Interviewer: This site on NHP2-like protein 1 mixes leucines and aromatic rings with acidic and basic side chains. How does a binder cover the greasy parts while accommodating the charges? Ours is a 78-residue minibinder.

The target sequence is: MTEADVNLKAYPLADAHLTKKLLDLVQQSCNYKQLRKGANEATKTLNRGISEFIVMAADAEPLEIILHLPLLCEDKNVPYVFVRSKQALGRACGVSRPVIACSVTIKEGSQLKQQIQSIQQSIERLLV

The starting binder is: GPDGPDLSLPEIAAGMSRLSGENRDRLLAALDYPDEEVAAIMRDIEAEARRELPRRQARRFIRALRKWLRRWLRAARQ

This is the structural model for those sequences.
């Protein structure tokens, strides 16, 4: 997907550098059982207050099916970000299908705490 | 279910699903409008939400929508 093809409603959009960090952390979160995959599962984590941050795919068709997630995140003060490719997000989630949204969840004593905090700060700089 | 995600649909998602297609399309085309017209679109959406949703749900939806729209338009117009 080129810059000209990206849906403008997919705000904020991670650049290539941040995308690599996000996808690596998503994969690690899956390995540490701190990941919920899918838009419905992401919604549930936001309702329950157990989400660290939300990653969405800008090429979801139609994009409107996940736009409630940014609004939920604004309401719950949870960082949120889009990556360009649902295929890449699916691979990071460890599944052989596209994934249009996922949630990295809160876990006490997580070995990923510093990486999660670094990512949250990076996302928050985009949301200013 | 008839409104998309099951069960614990948050107040925000319920608000999005209850918007008329016309008002949703107008909102999502907000980049094409000056601020005055965006404000009018928002007033229409707020009136619809207050009519279609319980009072508490309408308030939360409108607050979240205003917050998101401000950020989105600011970023897209830079």
């Amino acid at each position: 997907m080129t810059e000209a093809d990206v849906n403008l409603k997919a705000y904020p959009l991670a650049d290539a550098h941040l995308t690599k960090k996000l996808l690596d952390l998503v994969q690690q979160s899956c390995n540490y059982k701190q990941l919920r995959k899918g838009a419905n599962e992401a919604t549930k984590t936001l309702n329950r207050g157990i989400s660290e941050f939300i990653v969405m795919a800008a090429d979801a068709e139609p994009l409107e099916i996940i736009l409630h997630l940014p609004l939920l995140c604004e309401d719950k003060n949870v960082p949120y970000v889009f990556v360009r490719s649902k295929q890449a997000l699916g691979r990071a989630c460890g599944v052989s299908r596209p994934v249009i949204a996922c949630s990295v969840t809160i876990k006490e004593g997580s070995q990923l705490k510093q990486q999660i905090q670094s990512i949250q700060q990076s996302i928050e700089r985009l949301l200013v | 279910g008839p409104d998309g995600p099951d069960l614990s649909l948050p107040e925000i998602a319920a608000g999005m699903s209850r918007l008329s297609g016309e008002n949703r399309d107008r909102l999502l085309a907000a980049l094409d409008y000056p601020d005055e017209e965006v404000a009018a679109i928002m007033r229409d959406i707020e009136a619809e939400a207050r009519r279609e949703l319980p009072r508490r749900q309408a308030r939360r939806f409108i607050r979240a929508l205003r917050k998101w729209l401000r950020r989105w338009l600011r970023a897209a117009r830079q």

Designer: It begins with its first and third helices against the target, reaching Leu71 and Glu74 on a target helix and Leu8 and Tyr11 on a target loop. All structures and binding outcomes here are computed predictions, not measurements. Each step substitutes binder residues in the baseline, the best design so far.

Interviewer: Take methionine in place of Ser20, alanine in place of Gly21, isoleucine in place of Arg24 and phenylalanine in place of Ala75. Do they loosen the hold?

Designer: No, the predicted hold becomes much firmer, and this is the new baseline. Three previously idle positions engage: Met20 meets the target's Leu67 and Leu71, Ala21 its Glu64, and Ile24 its Lys9. Phe75 brings a ring to the target's Tyr11, where alanine sat. The pose shifts, disengaging binder Ile12 and pairing binder Asp25 with target Lys9. Added nonpolar coverage probably helps, but no single substitution can take the credit.

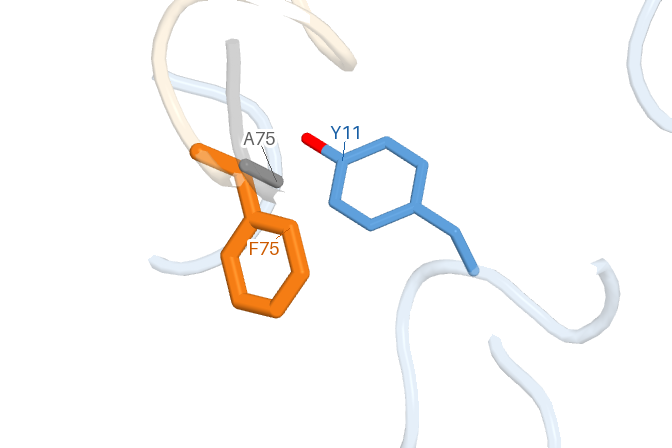
Phenylalanine in place of Ala75 beside Tyr11, with the old side chain gray, the new one orange and target residues blue. The close-ups each come from a single predicted structure, whose polar contacts are dashed; only those that persist from model to model count as bonds in the text.

Interviewer: How does binding shift with leucine in place of Arg71, tyrosine in place of Trp72 and valine in place of Phe75?

Designer: Sharply downward in the prediction, with no reliable pose. All three originals lie against the target's Tyr11. Arg71 also forms a salt bridge to its Glu74 and a hydrogen bond to its Leu127 backbone, neither of which a leucine side chain can supply.

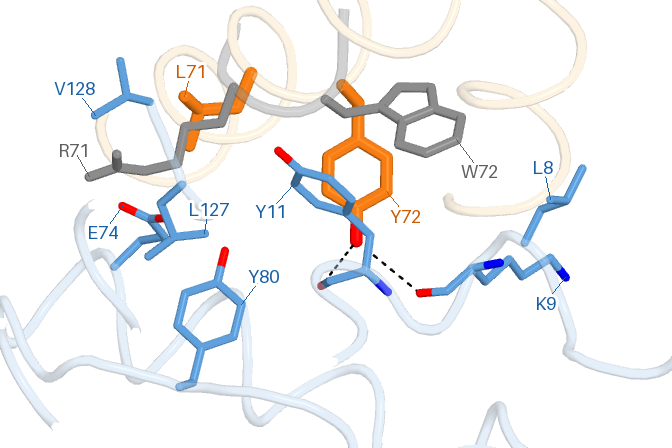
Leucine in place of Arg71 and tyrosine in place of Trp72, near target Tyr11, Glu74 and Leu127.

Interviewer: Would glutamate in place of Leu9, phenylalanine in place of Ala13 and tyrosine in place of Arg71 disrupt binding?

Designer: Yes, predicted binding is badly disrupted, and the placement is uncertain. In the baseline, Leu9 rests on the target's Thr43, Lys44 and Asn47, and Ala13 on its His68. Phenylalanine may crowd that histidine, while tyrosine lacks arginine's charge for target Glu74.

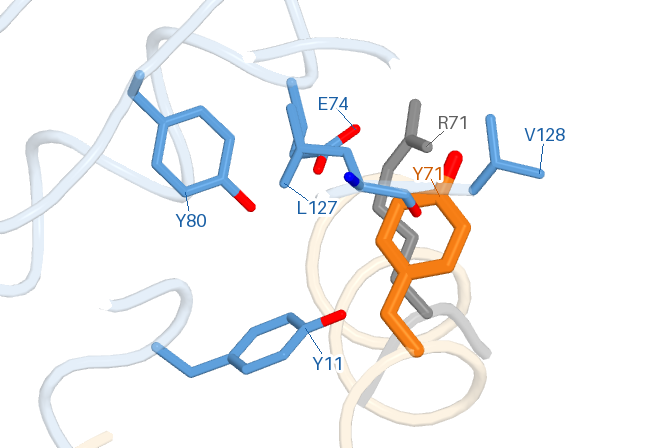
Tyrosine in place of Arg71, near target Tyr11, Glu74 and Leu127.

Interviewer: Would I regret ordering asparagine in place of Ser17, isoleucine in place of Met20 and aspartate in place of Ile24?

Designer: Probably; expected binding is far worse, without a trustworthy pose. Ser17 normally hydrogen-bonds to the target's His68. Branched isoleucine may not match methionine's reach toward the target's leucines, and aspartate, despite its complementary charge, offers little surface to target Lys9.

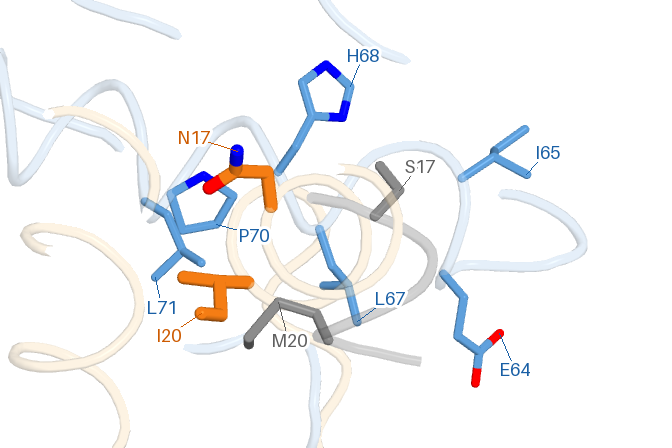
Asparagine in place of Ser17 and isoleucine in place of Met20, overlaid on the earlier pose near target Leu67, His68 and Leu71.

Interviewer: For valine in place of Ala13, lysine in place of Ile24 and methionine in place of Trp72, is the effect positive, negative or null?

Designer: Strongly negative for predicted affinity. Lys24 puts a positive charge beside the target's Lys9, whose salt bridge with binder Asp25 disappears, so repulsion is a plausible cause. Val13 only grazes the target's His68, and Met72 meets its Leu8 and Tyr11, though without a ring.

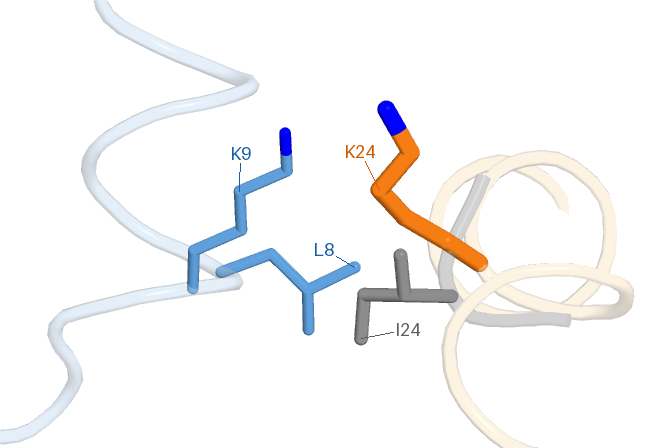
Lysine in place of Ile24, beside target Leu8 and Lys9.

Interviewer: Do tryptophan in place of Ile24, serine in place of Asp25 and phenylalanine in place of Trp72 weaken the hold?

Designer: Yes, the modelled hold is reduced. Both new rings keep their predecessors' partners and add the target's Leu8, but Ser25 gives up the salt bridge to its Lys9, and binder Leu28 leaves that lysine too. The extra packing may not repay those losses.

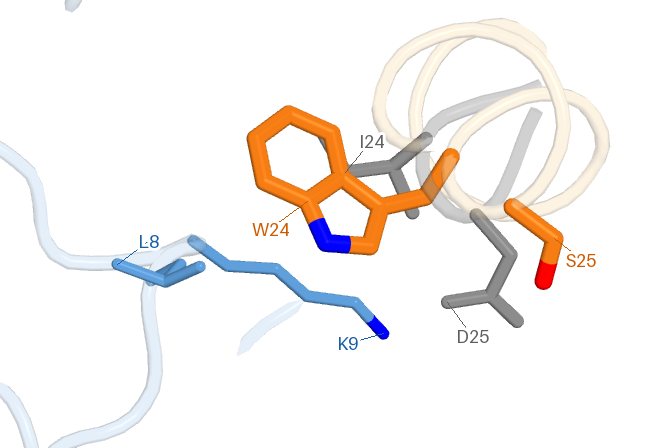
Tryptophan in place of Ile24 and serine in place of Asp25, beside target Leu8 and Lys9.

Interviewer: Which way does binding move with serine in place of Ala21, glutamate in place of Phe61, tryptophan in place of Arg71 and phenylalanine in place of Trp72?

Designer: Far downward in the prediction, leaving no dependable pose. Glu61 introduces charge where phenylalanine covers the target's Leu71, and Trp71 removes the charge that pairs with its Glu74. Either mismatch could matter.

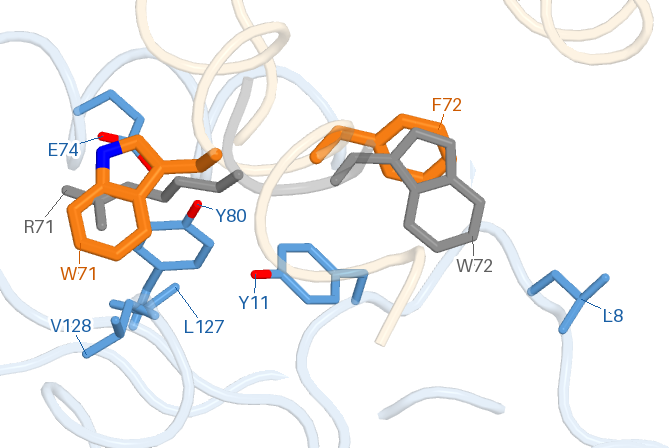
Tryptophan in place of Arg71 and phenylalanine in place of Trp72, overlaid on the earlier pose near target Tyr11, Glu74 and Leu127.

Interviewer: Would tyrosine in place of Ile12, valine in place of Gly15 and proline in place of Arg70 upset binding?

Designer: No, they enhance predicted binding and become the baseline. None of the original residues touches the target steadily, and of the replacements only Tyr12 brushes its Leu72. Elsewhere, binder Leu28 and Trp72 gain contact with target Leu8, and binder Trp68 with target Glu74, while that glutamate loses its salt bridge to Lys67 and its packing against Arg71. The contacts don't clearly explain the gain, especially as proline usually strains a helix.

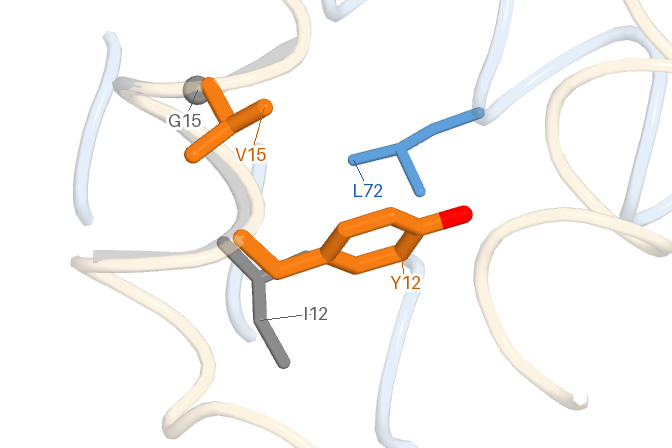
Tyrosine in place of Ile12 and valine in place of Gly15, with target Leu72.

Interviewer: Would I regret glutamine in place of Met16, proline in place of Ala64, methionine in place of Leu65 and lysine in place of Arg74?

Designer: Probably; computed binding falls steeply, and no pose is convincing. Glutamine is polar where Met16 covers the target's His68 and Leu72. Proline may distort the stretch where Ala64 and Leu65 meet its Leu71. Arg74 only skims target Val128, making it a weaker suspect.

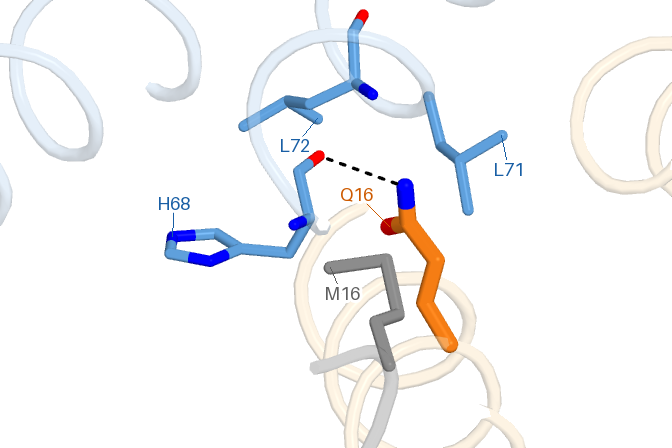
Glutamine in place of Met16, near target His68, Leu71 and Leu72.

Interviewer: What is the effect on affinity of phenylalanine in place of Leu28, phenylalanine in place of Ala64 and tyrosine in place of Phe75?

Designer: Very negative, the prediction says. Phe64 and Tyr75 keep the same partners, but Phe28 loses the target's Lys9. Binder Leu65 also comes off target Leu71, and binder Lys67 stops packing against target Glu74, suggesting that the added bulk wedges neighbours away.

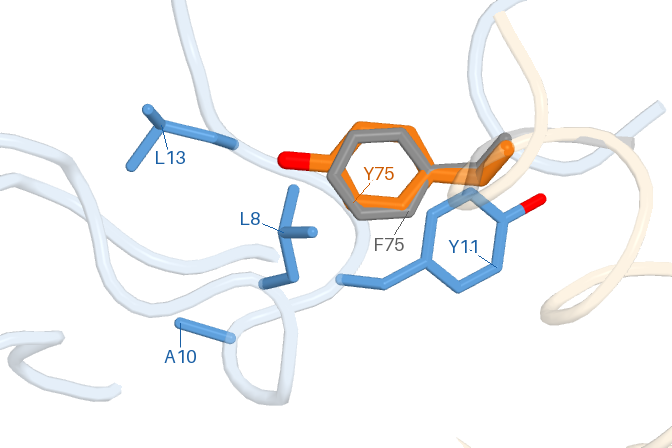
Tyrosine in place of Phe75, near target Leu8 and Tyr11.

Interviewer: Does the grip slacken with isoleucine in place of Met16, alanine in place of Met20, histidine in place of Lys67 and leucine in place of Arg74?

Designer: Yes, the predicted grip is much weaker. Ala20 no longer reaches the target's Leu67 and Leu71, and His67 loses lysine's hydrogen bonds to its Glu74 backbone and Asn77. Both positions seem to need length. Ile16 trades target Leu72 for Leu71, while position 74 stays marginal.

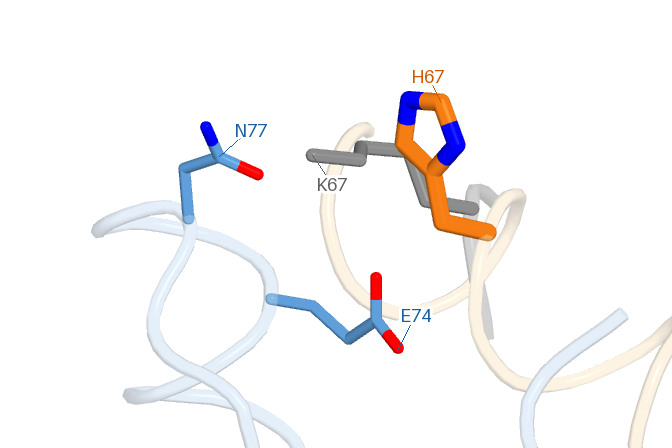
Histidine in place of Lys67, near target Glu74 and Asn77.

Interviewer: How does binding respond to glutamate in place of Ala13, methionine in place of Arg71, isoleucine in place of Phe75 and glycine in place of Ala76?

Designer: The prediction drops a long way, although Glu13 gains hydrogen bonds to the target's Thr43 and His68. Met71 retains only packing on target Leu127, losing the salt bridge, backbone hydrogen bond and Tyr11 contact. Ile75 and Gly76 both lose touch with target Leu8. Those losses presumably outweigh the new bonds.

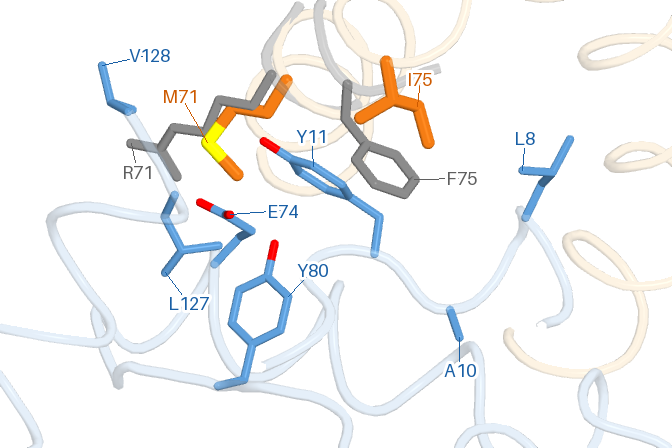
Methionine in place of Arg71 and isoleucine in place of Phe75, near target Leu8, Tyr11, Glu74 and Leu127.

Interviewer: Would glutamine in place of Leu9, valine in place of Met16, histidine in place of Arg60 and tryptophan in place of Phe75 disturb binding?

Designer: Yes, severely, as modelled. Gln9 leaves the patch around the target's Thr43, the shorter Val16 misses its Leu72, and His60 makes a hydrogen bond to its Asp75 where arginine makes a salt bridge. Trp75 keeps phenylalanine's partners, so the damage may lie with the others.

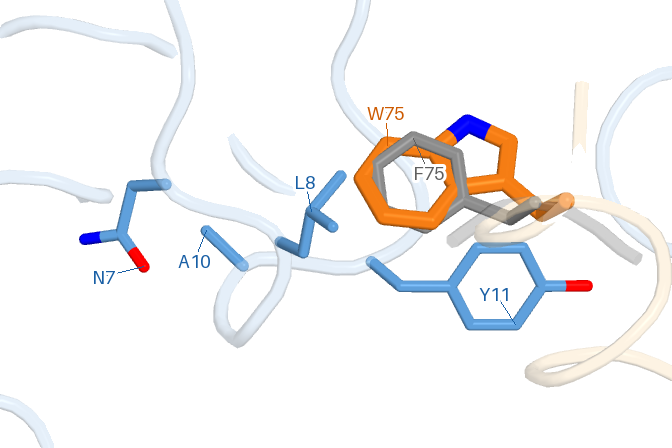
Tryptophan in place of Phe75, near target Leu8 and Tyr11.

Interviewer: Would I regret ordering valine in place of Ala13, serine in place of Ala21 and leucine in place of Asn23?

Designer: Not really; predicted binding is about unchanged, and the baseline stays. Val13 still meets the target's His68, Ser21 still meets its Glu64, and position 23 remains out of contact. This suggests that the earlier drop involving Val13 owes more to the accompanying Lys24 or Met72.

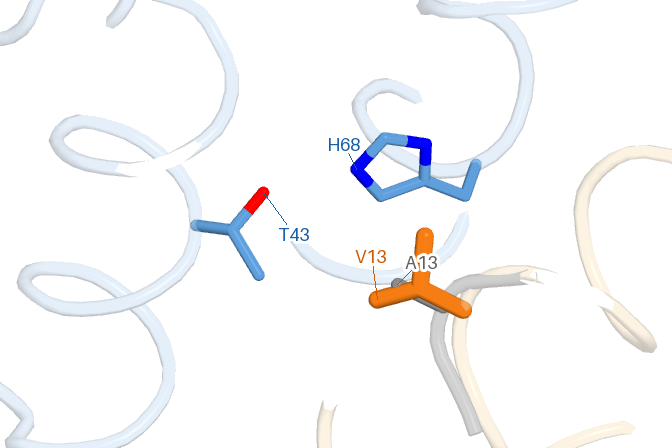
Valine in place of Ala13, near target Thr43 and His68.

Interviewer: Is the effect of glutamate in place of Leu9, tyrosine in place of Phe61 and tryptophan in place of Arg63 positive, negative or null?

Designer: Negative, by prediction. Glu9 hydrogen-bonds to the target's Asn47 but abandons its Thr43 and Lys44, perhaps a poor exchange for leucine's broader coverage. Tyr61 stays on target Leu71. Trp63, replacing an unengaged arginine, just reaches target Asp75, which binder Ala64 stops touching.

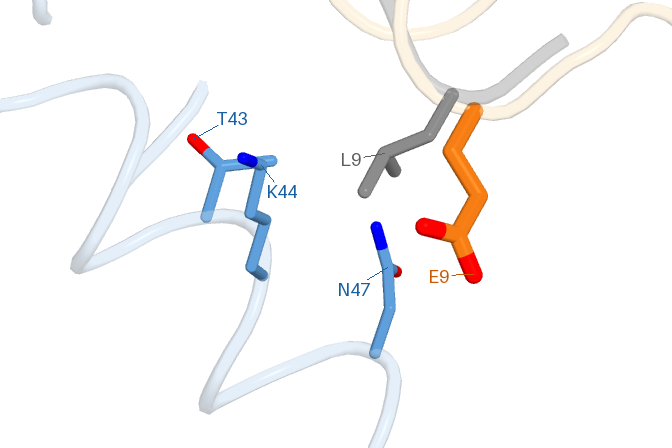
Glutamate in place of Leu9, near target Thr43, Lys44 and Asn47.

Interviewer: Is the hold reduced by glutamate in place of Asp25, lysine in place of Arg60, arginine in place of Ala64 and aspartate in place of Phe75?

Designer: Yes, the computed hold is greatly reduced. Glu25 preserves the pairing with target Lys9, and Arg64 takes over the salt bridge to target Asp75 as Lys60 disengages. But binder Leu65 loses target Leu71, as with Phe64, again suggesting crowding. The binder's new Asp75 also loses target Leu8 and puts charge where a ring lay.

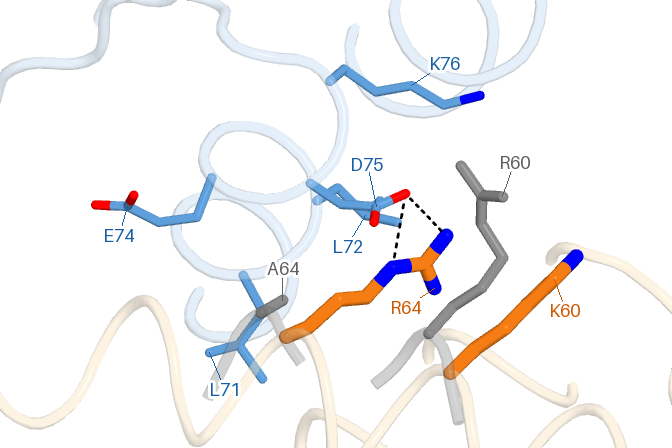
Arginine in place of Ala64 and lysine in place of Arg60, near target Leu71, Leu72 and Asp75.

Interviewer: Where does binding go with serine in place of Leu9, tyrosine in place of Met20, asparagine in place of Arg71 and alanine in place of Trp72?

Designer: Steeply down in the prediction, with no credible pose. Ser9, Asn71 and Ala72 all shrink interface side chains, and alanine cannot reproduce tryptophan's coverage of target Tyr11 or its ring's hydrogen bonding. Tyr20 may fit the target's leucines less readily than flexible methionine.

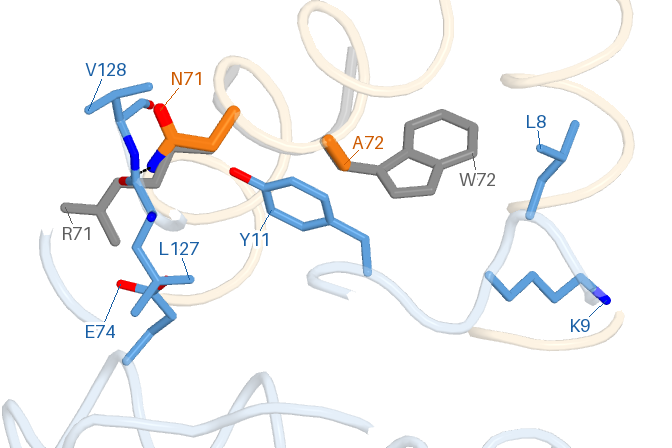
Asparagine in place of Arg71 and alanine in place of Trp72, near target Leu8, Tyr11, Glu74 and Leu127.

Interviewer: Which design comes out best overall?

Designer: The one carrying Met20, Ala21, Ile24 and Phe75 from the first step, plus Tyr12, Val15 and Pro70 from the eighth. It is predicted to bind far better than the start, with a confidently modelled interface.

Its sequence is: GPDGPDLSLPEYAAVMSRLMAENIDRLLAALDYPDEEVAAIMRDIEAEARRELPRRQARRFIRALRKWLPRWLRFARQ

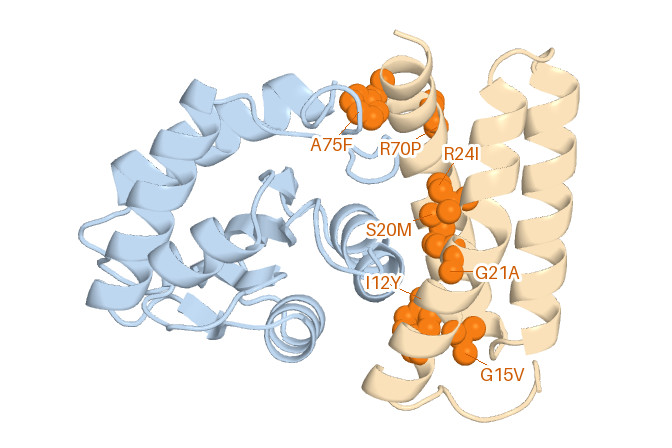
The final complex, with the target pale blue, the binder pale orange and side chains that differ from the start as orange spheres.

Interviewer: What does this target want from a binder?

Designer: The predictions favor nonpolar cover for the target's Leu67, Leu71 and Leu72, supplied by binder Met16, Met20, Phe61, Leu65 and Trp68, with a small residue at 64. Binder Leu9 covers the Thr43 patch, and modest side chains suit 13 and 21. The target's loop from Leu8 to Tyr11 takes aliphatic Ile24 and Leu28 and aromatic Trp72 and Phe75.

Around that packing, they favor binder Asp25 opposite target Lys9, Arg60 opposite Asp75, Lys67 reaching Asn77, and Arg71 linking Glu74 with the Leu127 backbone. Every variant lacking Arg71 fares far worse, though substitutions always come in groups, so individual roles remain inferences. The predictions argue against positive charge beside target Lys9, bulk at binder position 64, shortened methionines, and polar or charged replacements for the large nonpolar side chains at the interface.